Mutating a helical minibinder against a TetR family regulator

The starting design was a 63-residue minibinder, two helices joined by a loop, and it had no well-defined position on its target, a TetR family transcriptional regulator from Actinomycetes. All structures and binding effects described here were computed with a model, not measured.

Target sequence: MNAAQTTPEPPRQDVSAKRADARRNRERVFAAALDVFAKYGLQGTVPQVAERAGVGKATVYRSYPTKEDLVEAVVRHRLADLDRTTAPVLAETAAAWAFDAYVPLLFDTLARDRLLSEVLAEARSTTHITPLLDLLADLMEQARAAGRVRPDATPLDLRVVLCGMCLQLVNLSERDPALWRRYAGLTIQALRP

Starting binder: MTEEEEAAINRLHLRIRFIKYIKSLREAIEDVEKSGYSPDAKEFDIELLLEPLEEAIEALKRA

Each step mutated the incumbent, the best design so far, and mutations were carried forward only when the variant improved on it.

The first step combined K20S in helix 1, Y37F and S38D in the loop, and D40N in helix 2, and computed binding went down. Neither design could be placed reliably on the target, so there were no contacts to explain the difference.

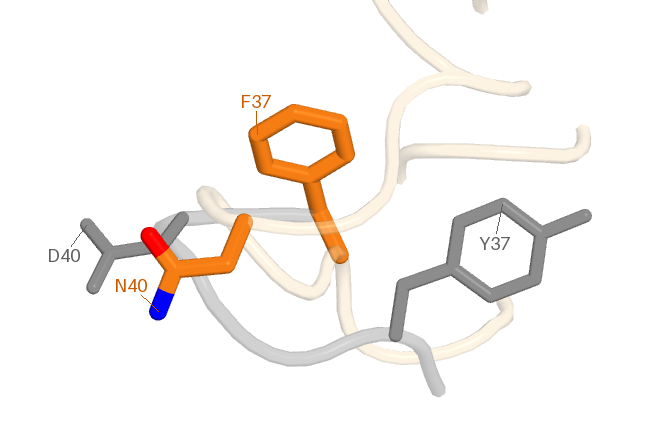
Y37F and D40N, with the old binder laid onto the new pose; close-ups show old side chains in gray, new ones in orange and target residues in blue, though none is near enough here. Here and below, any dashes link polar atoms that lie close in one sampled model; the description keeps to bonds found in a majority of the models.

L48F, in helix 2, was predicted to be harmless but no real help. Trading leucine for a larger aromatic side chain left the binding position unresolved, and the starting design remained the incumbent.

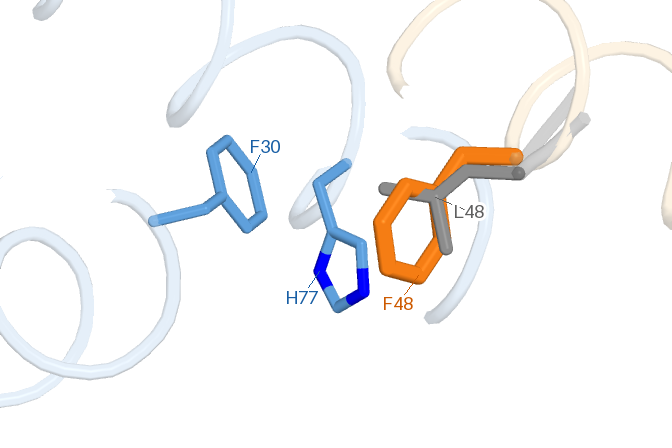
L48F with target residues F30 and H77.

A28S, in helix 1, was predicted to boost binding greatly, and this variant became the incumbent. The binder now took a definite pose, with both helices and the loop touching the target and S28 resting against target R76. A small polar side chain may suit an arginine neighbour better than a methyl group does, but no hydrogen bond was seen, and that contact hardly explains so large a change.

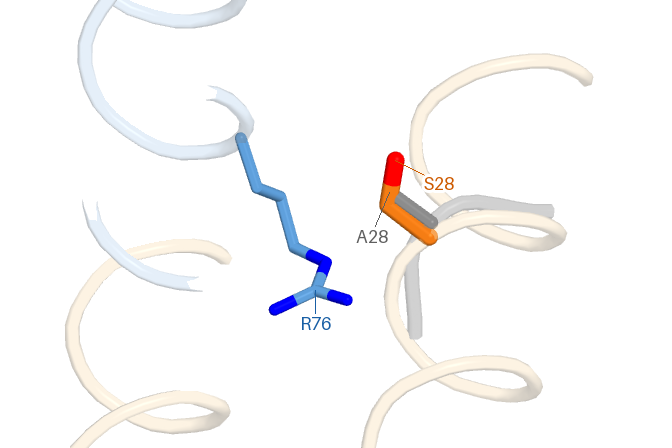
A28S beside target R76.

H13F, also in helix 1, was inferior by the score. Histidine had packed against target A95 and Q142 and made a hydrogen bond to Q142. Phenylalanine kept the packing, but its ring has no polar atom to offer a glutamine amide, and the missing bond was the likely cost in this background.

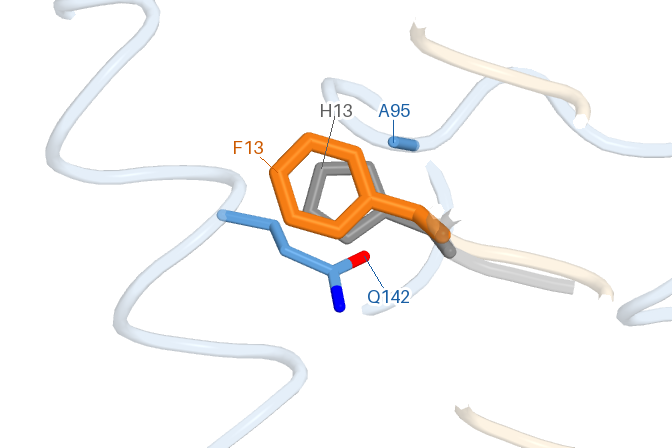
H13F with target A95 and Q142.

With G36I and D40N together, computed binding went down sharply, and the pose became uncertain. Binder D40 had formed a salt bridge with target R26, which a neutral amide cannot reproduce. G36 had only grazed target P65, but a branched isoleucine could restrict a loop that glycine leaves free to turn. Either mutation could have been responsible.

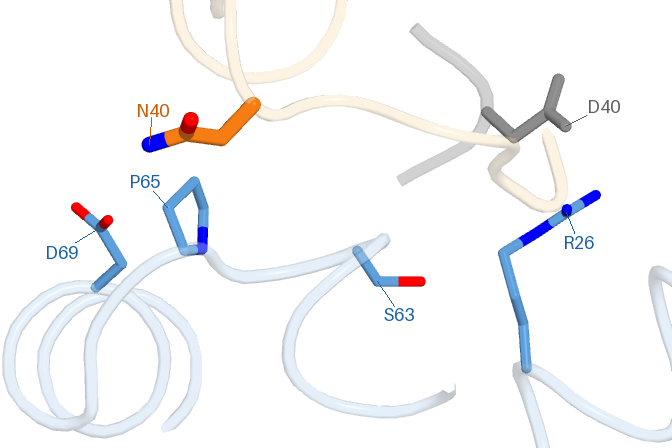
D40N laid onto the earlier pose, with target R26, S63, P65 and D69.

The loop mutation Y37K was predicted to diminish binding severely. The tyrosine had packed among target Y64, D69 and A73, with hydrogen bonds to the backbone of D69 and A73 and to R76. With lysine, the binder no longer settled in one place. A flexible chain is a poor substitute for a flat ring with a hydroxyl, and its positive charge was probably unwelcome beside target R76.

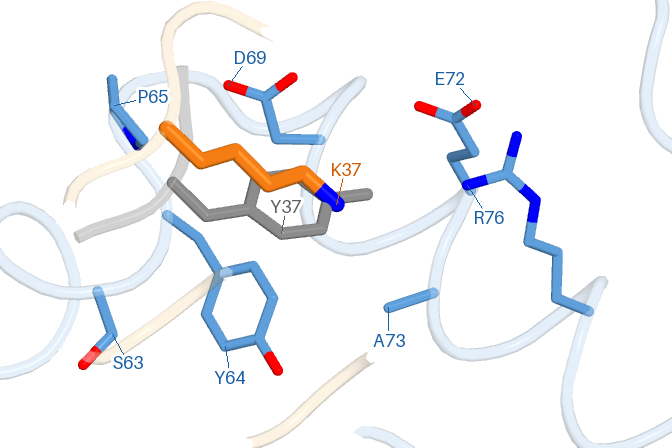
Y37K among target residues including Y64, D69, A73 and R76.

Pairing Y37N with D45F gave a design far inferior by the score, and no dependable pose. Asparagine can make hydrogen bonds but lacks the reach and surface of tyrosine. In helix 2, D45 had hydrogen-bonded to target Y64, which phenylalanine cannot do. Both mutations disturbed the same patch, so their shares of the loss could not be separated.

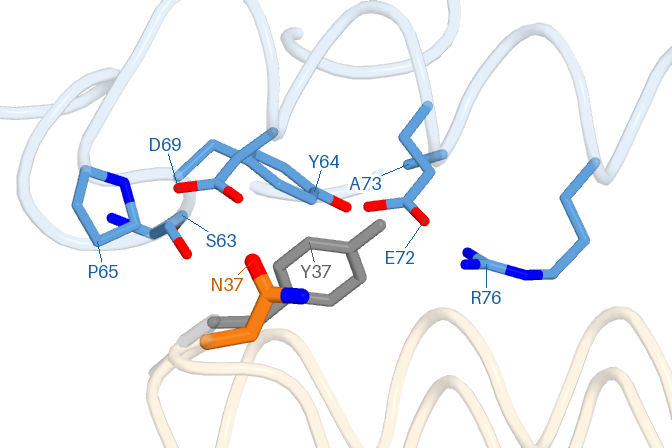
Y37N laid onto the earlier pose, near target Y64, D69, A73 and R76.

K20Y with E43A was predicted to be very harmful, and the binder lost its defined position. Binder K20 had made a salt bridge with target D138, whereas E43 had only brushed target R19. Removing the lysine's charge looked the likelier cause, although neither mutation was tried alone.

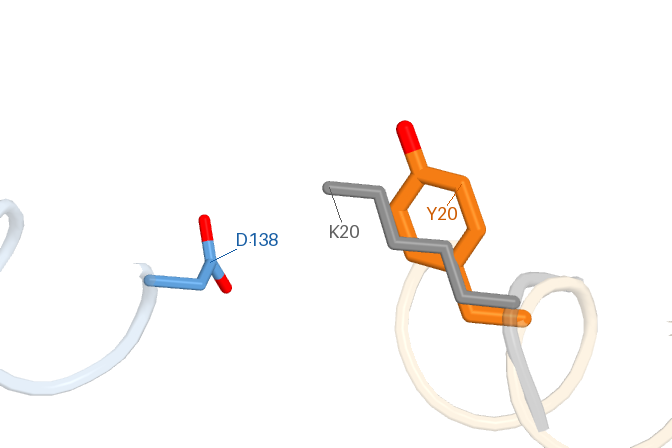
K20Y beside target D138.

The next step brought H13M, S28A, G36K and P52S, and computed binding went down, though the pose held. M13 still touched target A95 but gave up the packing and hydrogen bond with Q142, a plausible source of the loss. Binder K36 and S52 made only glancing contacts, and Y37 gained a hydrogen bond to target E72. A28 lay against target R76 as serine had, so in this combination the serine was not essential for a pose.

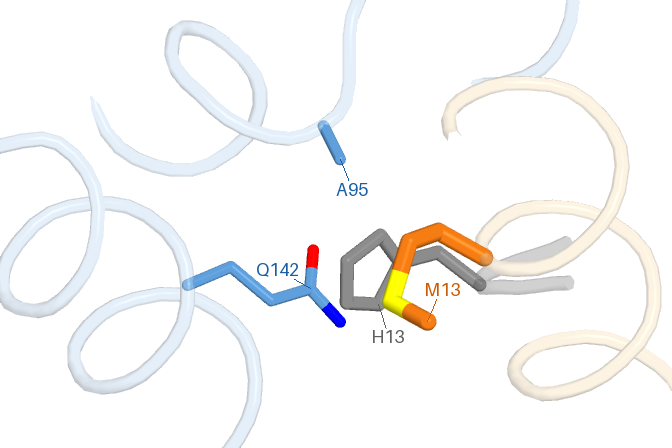
H13M with target A95 and Q142.

D40E was predicted to diminish binding. Glutamate kept the backbone hydrogen bond and the packing with target R26 but lost the salt bridge, and elsewhere binder R17 came away from target L90. Since the charge was unchanged, the extra methylene presumably carried the carboxylate out of position.

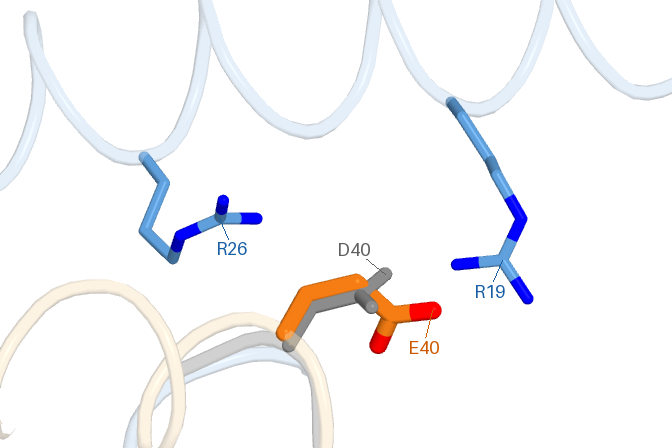
D40E with target R19 and R26.

Computed binding fell steeply with N10P, in helix 1. Asparagine had lain against target A94 and hydrogen-bonded to the backbone of A95, while proline made no lasting contact. Proline also lacks the backbone NH that a helix relies on and may have distorted this stretch. New packing between binder E55 and target R84 did not compensate.

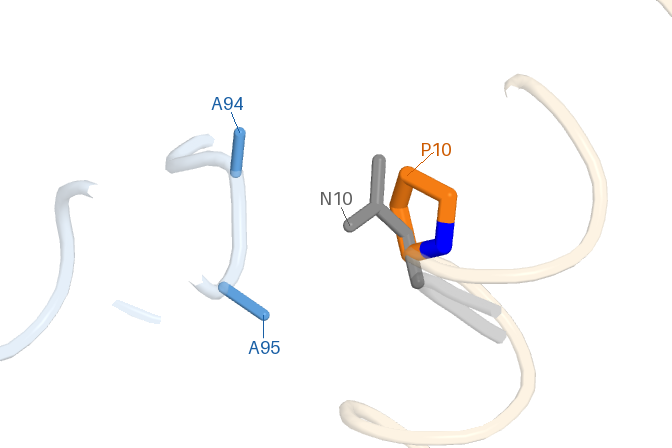
N10P beside target A94 and A95.

The combination of K20D, V32N, E43I and D45V was far inferior by the score and could not be placed with confidence. K20D put an acid where lysine had paired with target D138, V32N made a residue packed against target R76 polar, and D45V removed the hydrogen-bonding partner of target Y64. Any of these could have mattered, while binder E43 had had little contact to lose.

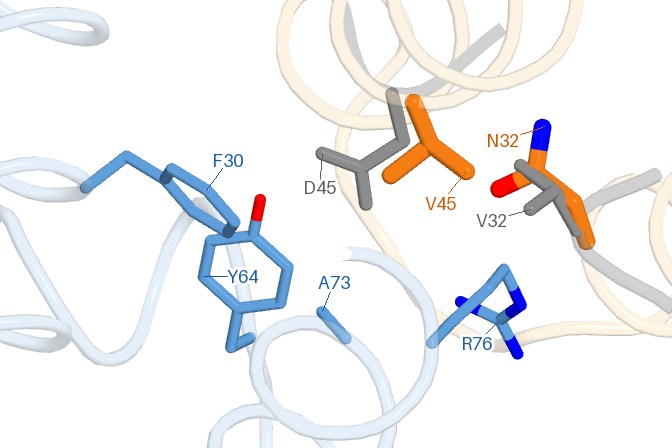
D45V and V32N laid onto the earlier pose, with target F30, Y64, A73 and R76.

L14P with E55K was predicted to diminish binding greatly, leaving no reliable pose. L14 had packed against target A91, and proline there risked kinking helix 1. In helix 2, E55 had formed a salt bridge with target R84, so lysine would have turned attraction into repulsion. The step did not distinguish these explanations.

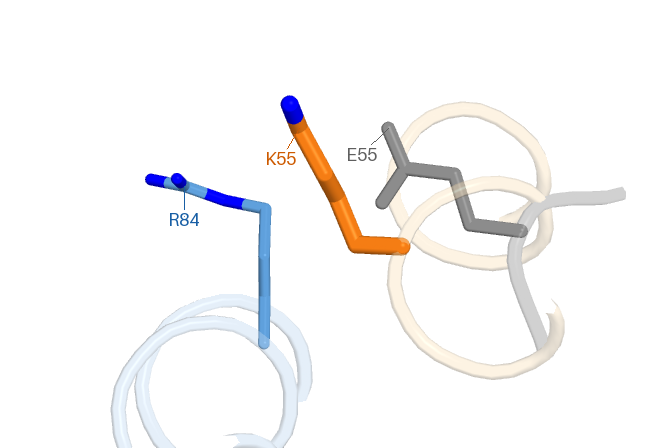
E55K beside target R84.

When R17L, F44Y, E47D and P52E were made together, computed binding dropped a long way and the pose was again undefined. Binder R17 had touched target L90 and hydrogen-bonded to Q142, binder F44 had lain across target R26, E27 and F30, and binder E47 had paired with target R23. Losing a hydrogen-bond donor, adding a hydroxyl to a packed ring and shortening an acid were all possible causes. P52 had made only slight contact with target R84.

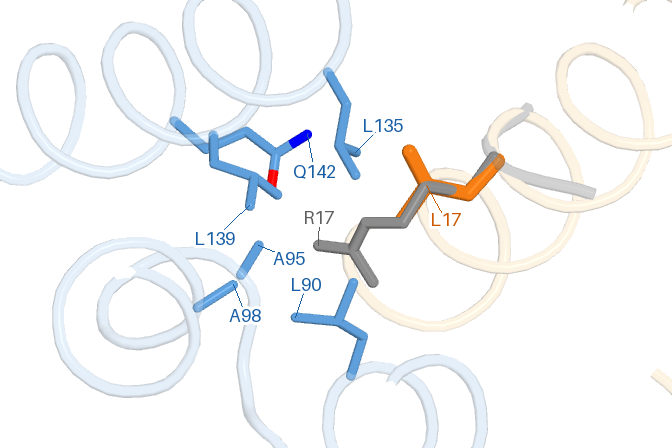
R17L laid onto the earlier pose, near target L90, L135, L139 and Q142.

The combination of H13F, S24N, D45N and A56F was far superior by the score, and all four were carried forward. Where alanine had made no stable contact, F56 reached target A87, whose small side chain leaves room for a ring. N45 kept the hydrogen bond to target Y64, and N24 stayed against target P131. Binder L48 gained packing with target H77, and P52 with target A80 and D83, while binder Y21, S28 and S38 lost packing with target D83, R76 and S63, respectively.

A closer fit along helix 2 was a reasonable explanation, but no single mutation could be credited. F13 again lacked the hydrogen bond to target Q142 and had been unfavorable alone, so the gain presumably came from the other mutations or from the combination.

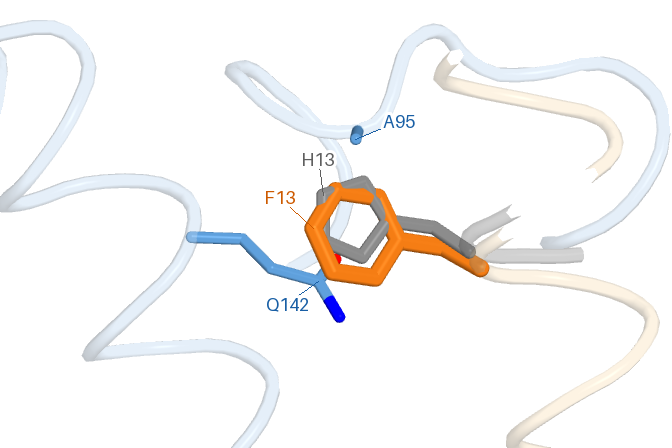
H13F next to target A95 and Q142.

E6W, near the start of helix 1, left computed binding about level and was not kept. Glutamate had only skimmed target A94, and tryptophan found no steady partner, while binder R17 lost its packing with target L90. The position seemed too peripheral for added bulk to help.

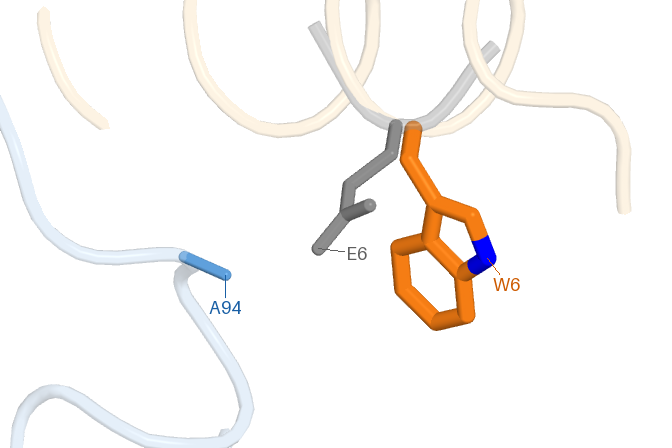
E6W near target A94.

N45W was predicted to be very harmful. Asparagine had hydrogen-bonded to target Y64, and with tryptophan the binder had no clear placement, probably because the indole was too large for the space. Aspartate and asparagine had both supported a pose, whereas every variant with a hydrophobic residue here lacked one, although only this step isolated the position.

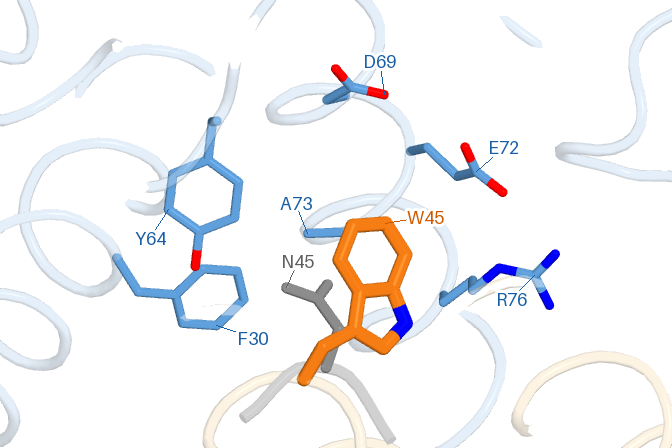
N45W among target residues including F30, Y64, A73 and R76.

With F18Y and P39E, computed binding went up, and the variant became the incumbent. Y18, in helix 1, packed against target A87, where phenylalanine had made no persistent contact. Binder Y21 gained packing with target D83 and A87, and S28 returned to target R76, though P52 left target A80 and D83. Position 39 had no steady contact before or after. The contacts pointed to the tyrosine, but an indirect effect of replacing proline at the start of helix 2 could not be excluded.

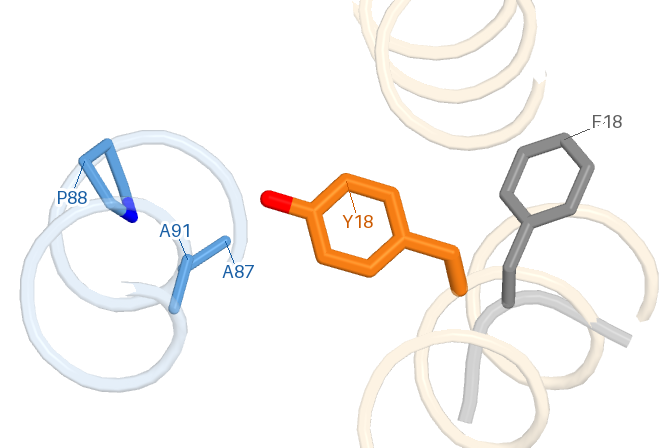
F18Y with target A87, P88 and A91.

That design was the best of the run. It carried H13F, F18Y, S24N, A28S, P39E, D45N and A56F, had a confidently modelled interface, and was far superior to the start by the score.

Final binder: MTEEEEAAINRLFLRIRYIKYIKNLRESIEDVEKSGYSEDAKEFNIELLLEPLEEFIEALKRA

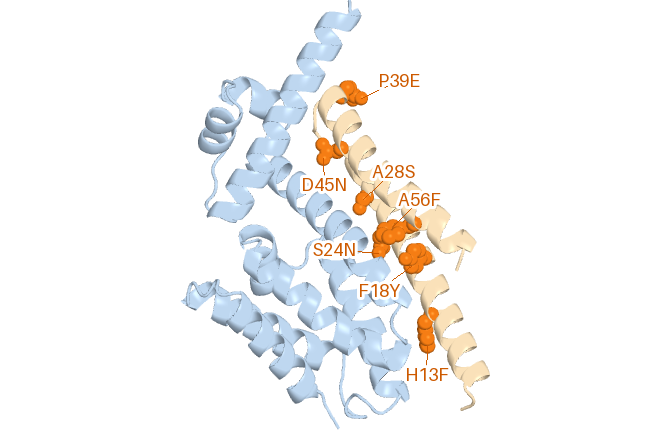
The final complex, with the target pale blue, the binder pale orange and side chains that differ from the start as orange spheres.

Against this target, the predictions favor a binder that engages with both helices and the loop between them. The loop wants tyrosine at 37, packed and hydrogen-bonded among target Y64, D69, A73 and R76. Nearby, binder position 45 wants a compact polar side chain, asparagine or aspartate, to bond to target Y64, and serine at 28 is favored against target R76. Aromatic and aliphatic side chains supply much of the remaining fit: binder F44 and L48 around target F30, binder Y18, Y21 and F56 around target A87, and binder L14 against target A91, though their separate contributions were not established.

The predictions also favor matched charges and hydrogen bonds. Helix 2 presents acids to the target's arginines, with D40 and E43 meeting R26, E47 meeting R23, and E51 and E55 meeting R84, and aspartate is preferred over glutamate at 40. Helix 1 offers K20 to target D138, R17 to target Q142 and N10 to the backbone of target A95. They disfavor proline within helix 1, a bulky residue at 45, replacing the tyrosine at 37, and combinations that remove or reverse the charges of the salt bridges.